# Reading a nanobody's interface with an HMA domain-containing protein

The starting design is a nanobody (VHH) that sits against a helix and a strand of its target, an HMA domain-containing protein. No experimental measurements were used, so all structures and binding effects here are computational predictions.

Target sequence: MTTVDALYRYSVPPTEAAVLALNNLREVYGVRRLTIDVAAKTVRVEYDATRFGEPVVRQLLRRAGLQIAEPETLVLPAPPPSPPAQPVSAPAKA

Starting nanobody, numbered sequentially along the chain: QVQLVESGGGLVQPGRSLRLSCAASGYDTQILYSAWYRQAPGKQRELVASISLLGRTKYADSVKGRFTISRDNGKNTVYLQMNSLKPEDTAVYYCNVNRTGYWGQGTQVTVSS

Folding the sequences together gives this model.
């Protein structure tokens, strides 16, 4: 119920040190699964949102040496006027 | 759960070759890092060779130029080609994936003059 999927694109192939560091992230309490798709240049992280939020995941990936592409536009919450409807495409609200 | 099966060991004369295989079966965990270790009686387990998802390899000095680690594209299989074997290569060889604490039974390599 609290497991969230997050998908990140990286812009530069990870170094060997980054691959090892990403493997070590699997030992971090709250990280459930980490998958690299080399062809798509993505990293998928499944994590326990009760332990930490999405900004922590970004920090962990960057500390591992992965150059995460910054999204140019996020789906923003609707301006506060209406019900606080959230886009269904976001898996977590860290 | 990762399940590892090492194979390809045996008794050979010095100067001969063996090819070890490690199959990771029954799981969907991605392998980012694979390695071969060996342990001779009374000694600590030591790293022999490693290979990452990106194909970069490392070798112990004692095996450089003689051993080659490789991985199969699209399969969870790791190989160790051991050429020009020497008596000091005698050990039980273990593979490991993702630097986990799990170890299989290993495969015995004996190089006897």
């Amino acid at each position: 119920m609290t497991t969230v999927d997050a998908l990140y694109r990286y812009s530069v192939p990870p170094t060997e040190a980054a691959v090892l560091a990403l493997n070590n992230l699997r030992e971090v309490y709250g990280v459930r699964r980490l998958t690299i798709d080399v062809a798509a240049k993505t990293v998928r992280v499944e994590y326990d949102a009760t332990r930490f939020g999405e900004p922590v995941v970004r920090q962990l990936l960057r500390r591992a040496g992965l150059q995460i592409a910054e999204p140019e536009t996020l789906v923003l919450p609707a301006p506060p006027p209406s019900p606080p409807a959230q886009p269904v495409s976001a898996p977590a609200k860290a | 759960q990762v399940q590892l099966v090492e194979s390809g060991g045996g008794l050979v004369q010095p100067g001969r070759s063996l090819r070890l295989s490690c199959a990771a079966s029954g799981y969907d965990t991605q392998i980012l890092y694979s390695a071969w270790y060996r342990q001779a009686p009374g000694k600590q387990r030591e790293l022999v060779a490693s290979i990452s998802l990106l194909g970069r390899t490392k070798y112990a000095d004692s095996v450089k130029g003689r051993f080659t680690i490789s991985r199969d594209n699209g399969k969870n299989t790791v190989y160790l080609q051991m050429n020009s074997l020497k008596p000091e290569d005698t050990a039980v060889y273990y593979c490991n994936v993702n630097r986990t604490g799990y170890w299989g039974q290993g495969t015995q390599v004996t190089v006897s003059s």

In the binder's CDR1, D28 forms a salt bridge with target R33, and Q30 hydrogen-bonds to the backbone of target I36. Binder L32 lies between that strand and the helix carrying target L22, N23 and R26, while binder Y33 rests against target L20. In CDR2, S52 and R56 meet target E16, and L53 and L54 cover a largely nonpolar patch around target P14, V19 and V38. CDR3 reaches target N23 through N98.

Each new design makes replacements in the incumbent, the best design so far, and is compared with it.

## S52G/R99K

Would S52G/R99K be preferred over the incumbent for engaging the target? No, the incumbent is predicted to bind better. Binder S52 hydrogen-bonds to target E16, whereas binder R99 only grazes target L20 and N23. Glycine has no hydroxyl to offer, which may matter more than exchanging one positive side chain for another, but the variant's position is too uncertain to tell.

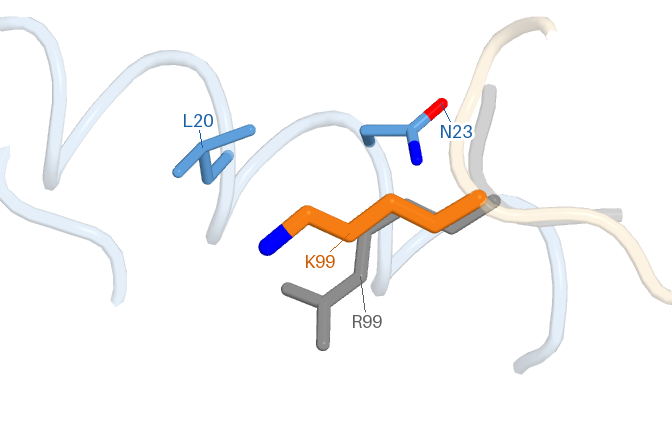
R99K beside target L20 and N23, with the old side chain gray, the new one orange and the target's residues blue. The close-ups each come from a single predicted structure, whose polar contacts are dashed; the text counts only contacts that most of the models share.

## D28E/L32F

Consider D28E/L32F: does it raise, lower or preserve binding? It is predicted to raise it, and becomes the incumbent. Binder E28 keeps the salt bridge to target R33 and also lies against that side chain. Binder F32 retains leucine's contacts with target L22, N23, R26 and I36 and adds V19 and L34, suggesting that the ring better fills the groove between helix and strand. Elsewhere, binder L54 gains target T15, while binder Q30 loses a backbone hydrogen bond to target R26 and binder L53 eases away from target I36.

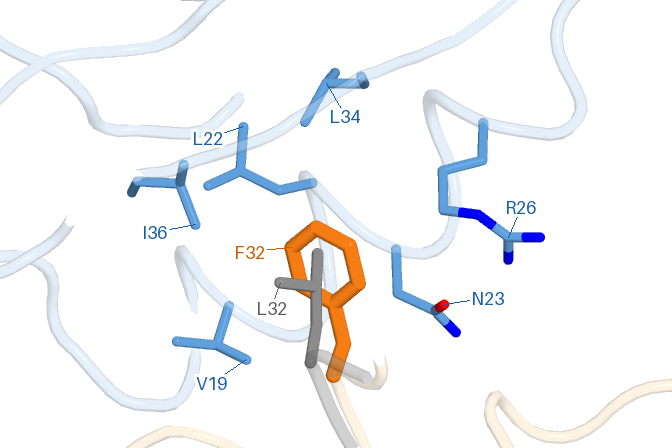
L32F among target V19, L22, N23, R26, L34 and I36.

## L53Y/L54V

What happens to binding with L53Y/L54V? It likely falls sharply. Binder L53 is only lightly engaged, but L54 nestles against target P14, T15, E16 and V19. Valine may be too short for that patch, or tyrosine too bulky beside it; the variant cannot be placed reliably.

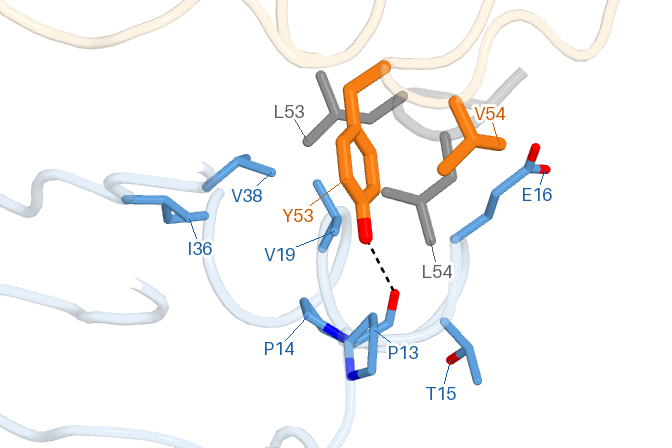
L53Y/L54V near target P13, P14, T15, E16, V19, I36 and V38.

## F32L/L54E

What is the binding consequence of F32L/L54E? Predicted binding is greatly reduced, with no dependable arrangement on the target. The binder gives up the ring in the groove and puts a carboxylate where L54 meets target P14, V19 and the already negative E16. Both lost packing and charge repulsion are plausible causes.

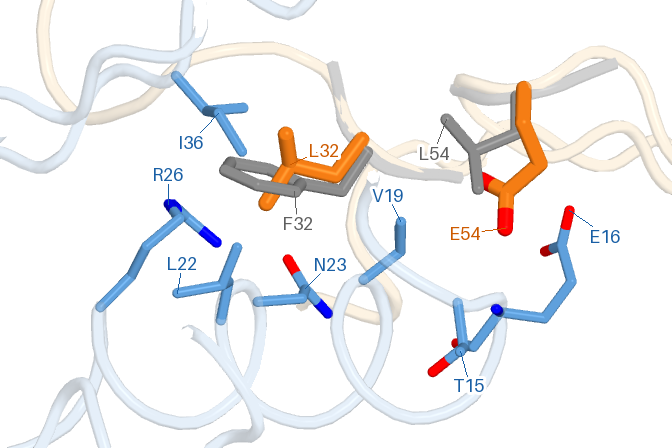
F32L/L54E laid onto the earlier design's pose, with target T15, E16, V19, L22, N23, R26 and I36.

## Q30W/S52R

Is Q30W/S52R an upgrade over the incumbent? No, it is a large predicted downgrade. Binder Q30 touches target T35 and hydrogen-bonds to the I36 backbone, while binder S52 bonds to target E16. Arginine could complement E16 in principle, but both newcomers are much larger and may crowd these sites. The model finds no settled fit.

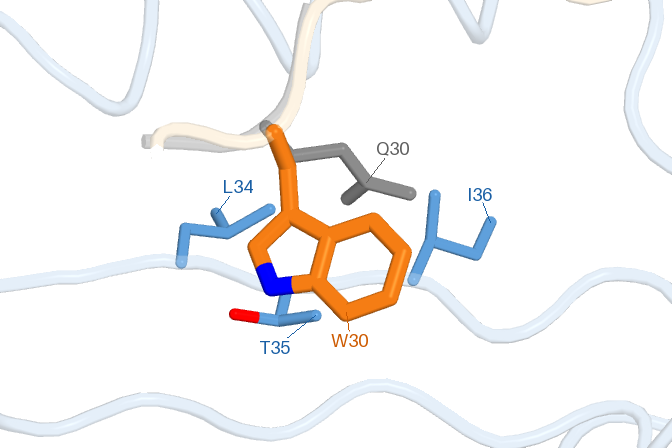
Q30W laid onto the earlier design's pose, beside target L34, T35 and I36.

## F32P/L54Y

Is binding enhanced by F32P/L54Y? No, it is expected to be greatly diminished, and the docking becomes uncertain. Proline lacks the reach of binder F32 into the groove and restricts the CDR1 backbone. Tyrosine may also fit poorly where binder L54 meets target P14 and V19.

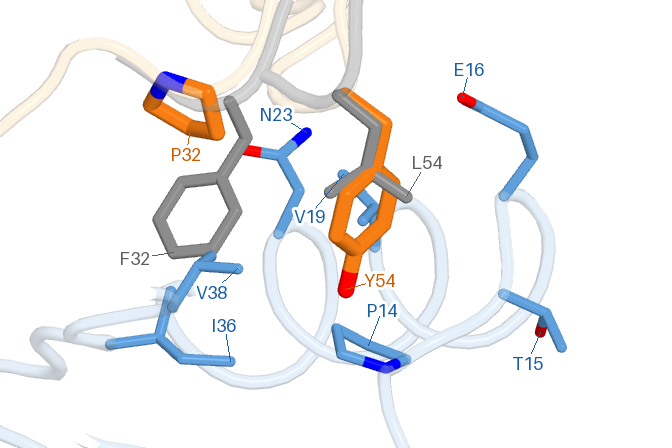
F32P/L54Y laid onto the earlier design's pose, with target P14, T15, E16, V19, N23, I36 and V38.

## L53R/R99K

Would L53R/R99K be preferred over the incumbent? No, the incumbent is predicted to bind far better. Both original binder residues touch the target only lightly, so their contacts do little to explain why the variant has no reliable placement. One possibility is that arginine's charge is unwelcome near target V19, I36 and V38.

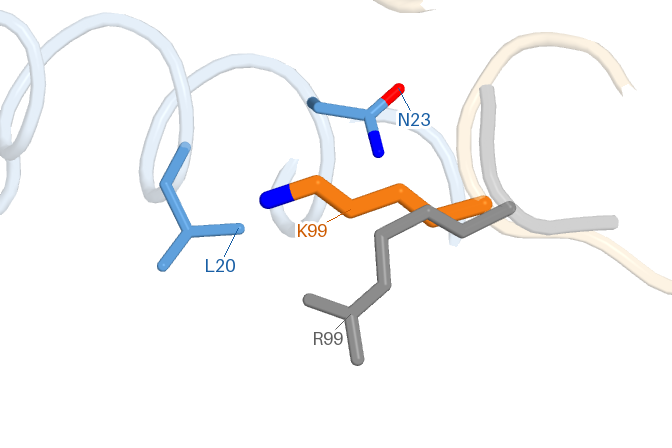
R99K laid onto the earlier design's pose, near target L20 and N23.

## E28D/T29L

Does E28D/T29L raise, lower or preserve binding? It lowers predicted binding substantially. Binder D28 keeps the contact and salt bridge with target R33. Binder L29 brushes target R26, where threonine had no lasting contact, and binder L54 loses target T15. Leucine is an unlikely partner for a charged surface, but these small shifts do not explain so large a drop.

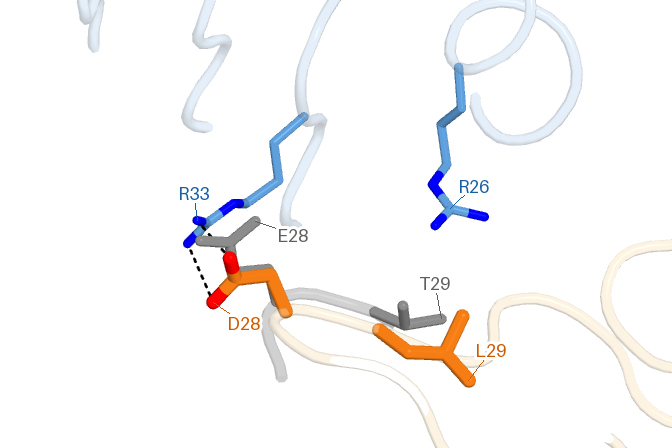
E28D/T29L beside target R26 and R33.

## Q30V/L54I

What happens to binding with Q30V/L54I? It likely drops a long way, and no clear binding geometry emerges. Valine cannot reproduce the side-chain hydrogen bonding of binder Q30 at the target strand. Isoleucine matches binder L54 in size but branches nearer the backbone, which may alter its fit against target P14 and V19.

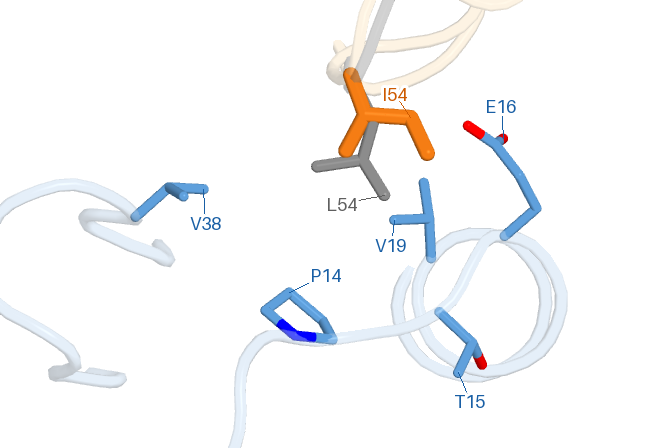
L54I laid onto the earlier design's pose, with target P14, T15, E16, V19 and V38.

## S52M/L53F

What is the binding consequence of S52M/L53F? Computed binding is much reduced. Methionine removes the binder hydroxyl that bonds to target E16, and phenylalanine adds bulk where binder L53 skims target V19, I36 and V38. Either could unsettle CDR2, though the predicted complex is too doubtful to say which.

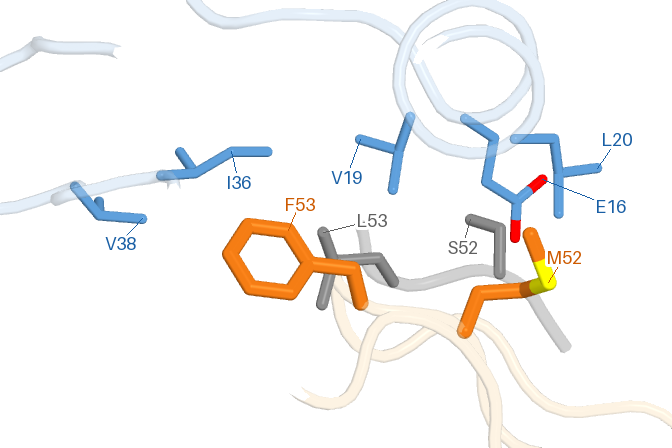
S52M/L53F near target E16, V19, L20, I36 and V38.

## T29D/G101N

Is T29D/G101N an upgrade? Yes, it is a predicted upgrade and takes over as incumbent. Binder T29 had no lasting contact, whereas D29 lies against target R26 and forms salt bridges with R26 and R33. Binder position 101, in CDR3, stays out of steady contact with either residue. Charge pairing is therefore the likelier explanation, although the replacements are not separated.

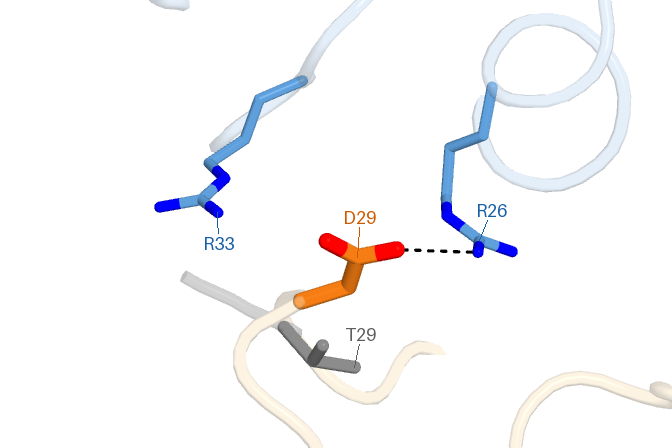
T29D beside target R26 and R33.

## Q30D/F32Q

Is binding enhanced by Q30D/F32Q? No, predicted binding is severely diminished, without a trustworthy placement. Aspartate is shorter than binder Q30 and lacks its amide for bonding to the target I36 backbone. Glutamine at binder position 32 would put a polar group among target V19, L22, L34 and I36, probably a poor substitute for the ring.

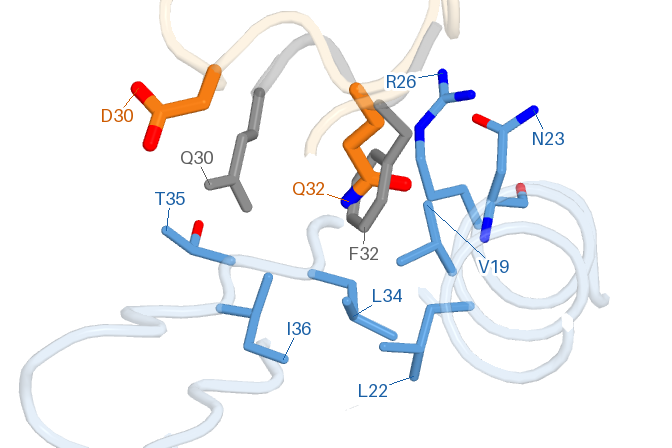
Q30D/F32Q laid onto the earlier design's pose, with target V19, L22, N23, R26, L34, T35 and I36.

## F32L/R56K

Would F32L/R56K be preferred over the incumbent? No, the incumbent is predicted to bind better. Binder K56 touches target E16 just as arginine did. Binder L32, however, keeps only target L22 and N23, giving up V19, R26, L34 and I36. This again suggests that phenylalanine fills the groove better.

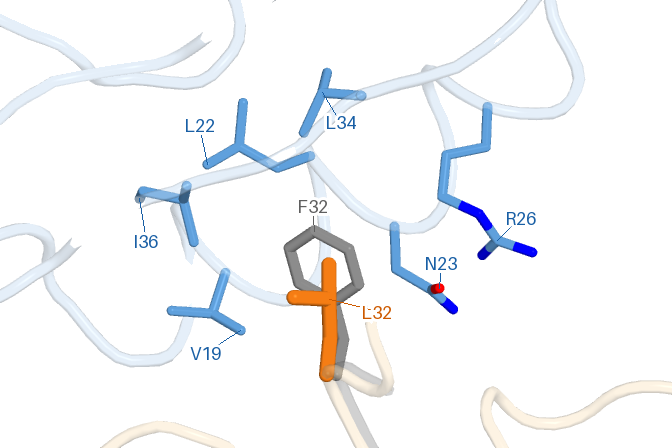
F32L among target V19, L22, N23, R26, L34 and I36.

## Q30W/L54R

Consider Q30W/L54R: does it raise, lower or preserve binding? It is predicted to lower it markedly, leaving the binder's position unresolved. Tryptophan may crowd the target strand where binder Q30 bonds. Arginine at binder position 54 could approach target E16, but would bring charge against nonpolar P14, V19 and V38.

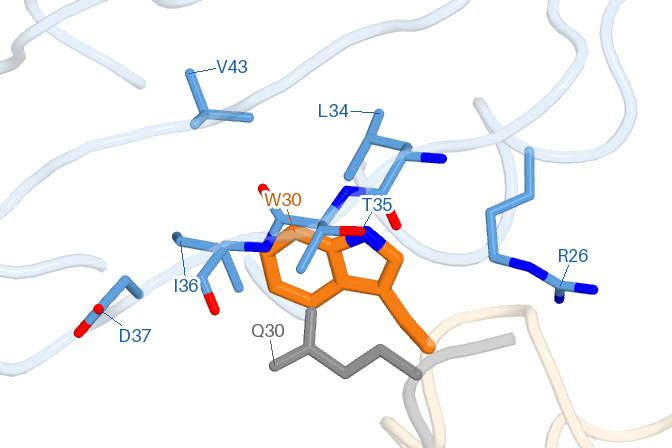
Q30W laid onto the earlier design's pose, with target R26, L34, T35, I36, D37 and V43.

## D29T/S34D

What happens to binding with D29T/S34D? It likely goes down. Binder T29 loses aspartate's salt bridges to target R26 and R33, and binder Y27 loses a hydrogen bond to R26. Binder D34, like serine, makes no sustained contact. Binder L53 gains contact with target V38, apparently too little to compensate.

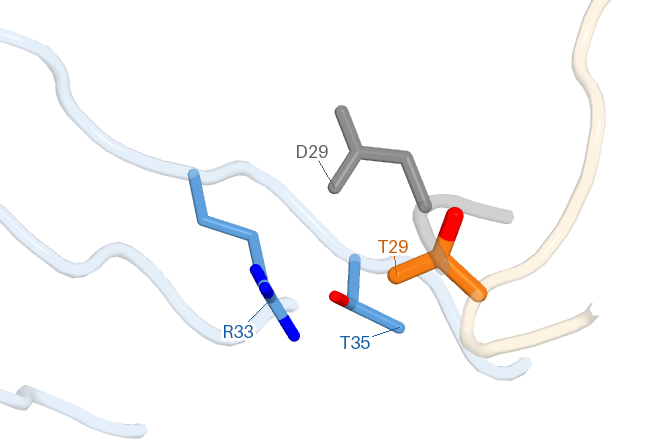
D29T near target R33 and T35, with the old binder laid onto the new pose.

## D29N/Y33F

What is the binding consequence of D29N/Y33F? Predicted binding is essentially unaltered, so the incumbent stays. Binder N29 gives up the salt bridges and only brushes target R26, R32 and R33. Binder F33 keeps tyrosine's contacts with target V19, L20 and N23 but loses its hydrogen bond to the L20 backbone. The contacts do not explain the tie, which suggests that these polar bonds are not indispensable.

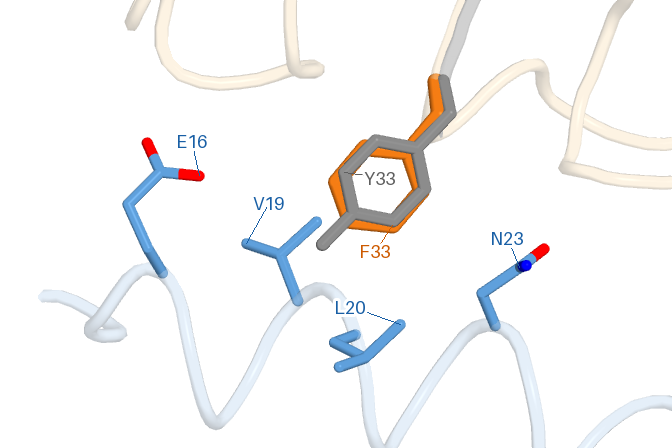
Y33F beside target E16, V19, L20 and N23.

## F32Y/L54M

Is F32Y/L54M an upgrade? No, it is a steep predicted downgrade, with no convincing docked structure. Tyrosine adds a hydroxyl to the binder's ring in a largely nonpolar groove. Methionine trades the branched shape of binder L54 for a flexible chain against target P14, V19 and V38. Modest as both changes look, at least one seems poorly tolerated.

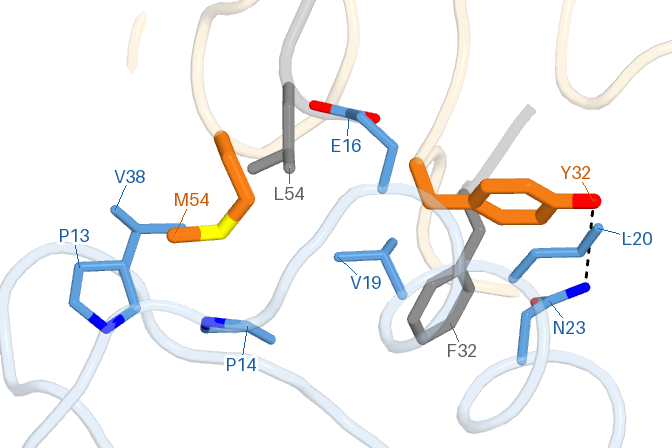
F32Y/L54M with target P13, P14, E16, V19, L20, N23 and V38.

## E28D/Y33I

Is binding enhanced by E28D/Y33I? Yes, predicted binding is enhanced, making this the incumbent. Binder D28 now only grazes target R33, losing the salt bridge. Binder I33 keeps contact with target L20 but gives up V19, N23 and the backbone hydrogen bond. A compact nonpolar side chain may suit L20, but the contacts do not account for the gain.

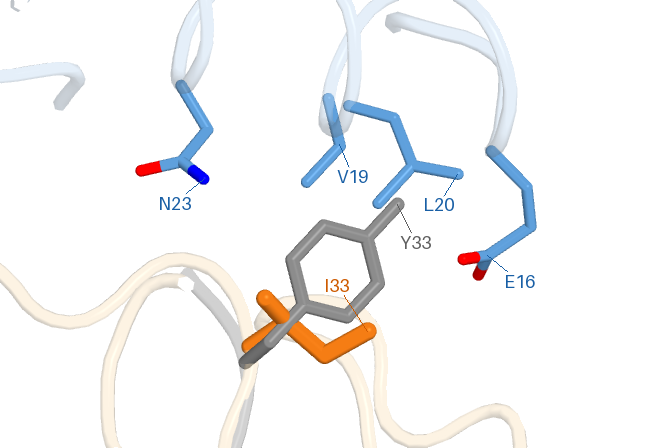
Y33I beside target E16, V19, L20 and N23.

## What the target wants from a binder

The best design overall is the one produced by E28D/Y33I. It carries T29D/L32F/Y33I/G101N relative to the start, with position 28 back at aspartate. It is predicted to bind far better than the starting design, and its interface is modelled with confidence.

Final sequence: QVQLVESGGGLVQPGRSLRLSCAASGYDDQIFISAWYRQAPGKQRELVASISLLGRTKYADSVKGRFTISRDNGKNTVYLQMNSLKPEDTAVYYCNVNRTNYWGQGTQVTVSS

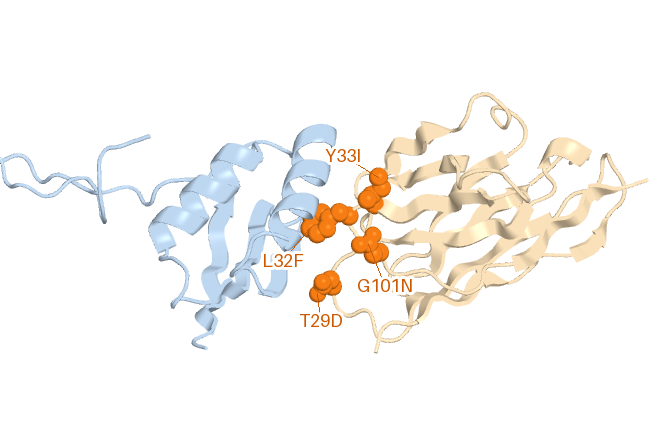
The whole final complex, with the target pale blue, the binder pale orange and side chains that differ from the start as orange spheres.

Because the replacements come in pairs, preferences at single positions are inferences. The predictions favor phenylalanine at binder position 32, filling the groove between the target's helix and strand. They also favor keeping binder Q30 for its bond to the target I36 backbone, S52 as a small polar partner for target E16, and L54 against target P14, V19 and V38. Every design that changes position 30, 52 or 54, or the neighboring L53, fares worse.

Near target R26, the predictions favor aspartate at binder position 29, though asparagine is tolerated alongside F33. At binder position 33, isoleucine against target L20 is enough, and the salt bridge from position 28 appears dispensable. Binder Y27 and N98 complete the interface with hydrogen bonds to target R26 and N23 respectively, while binder R56 and R99 rest against target E16 and L20.

The changes to avoid, on these predictions, are smaller or more polar side chains at binder position 32, added bulk at 30, 52 or 53, and charge or altered shape at 54.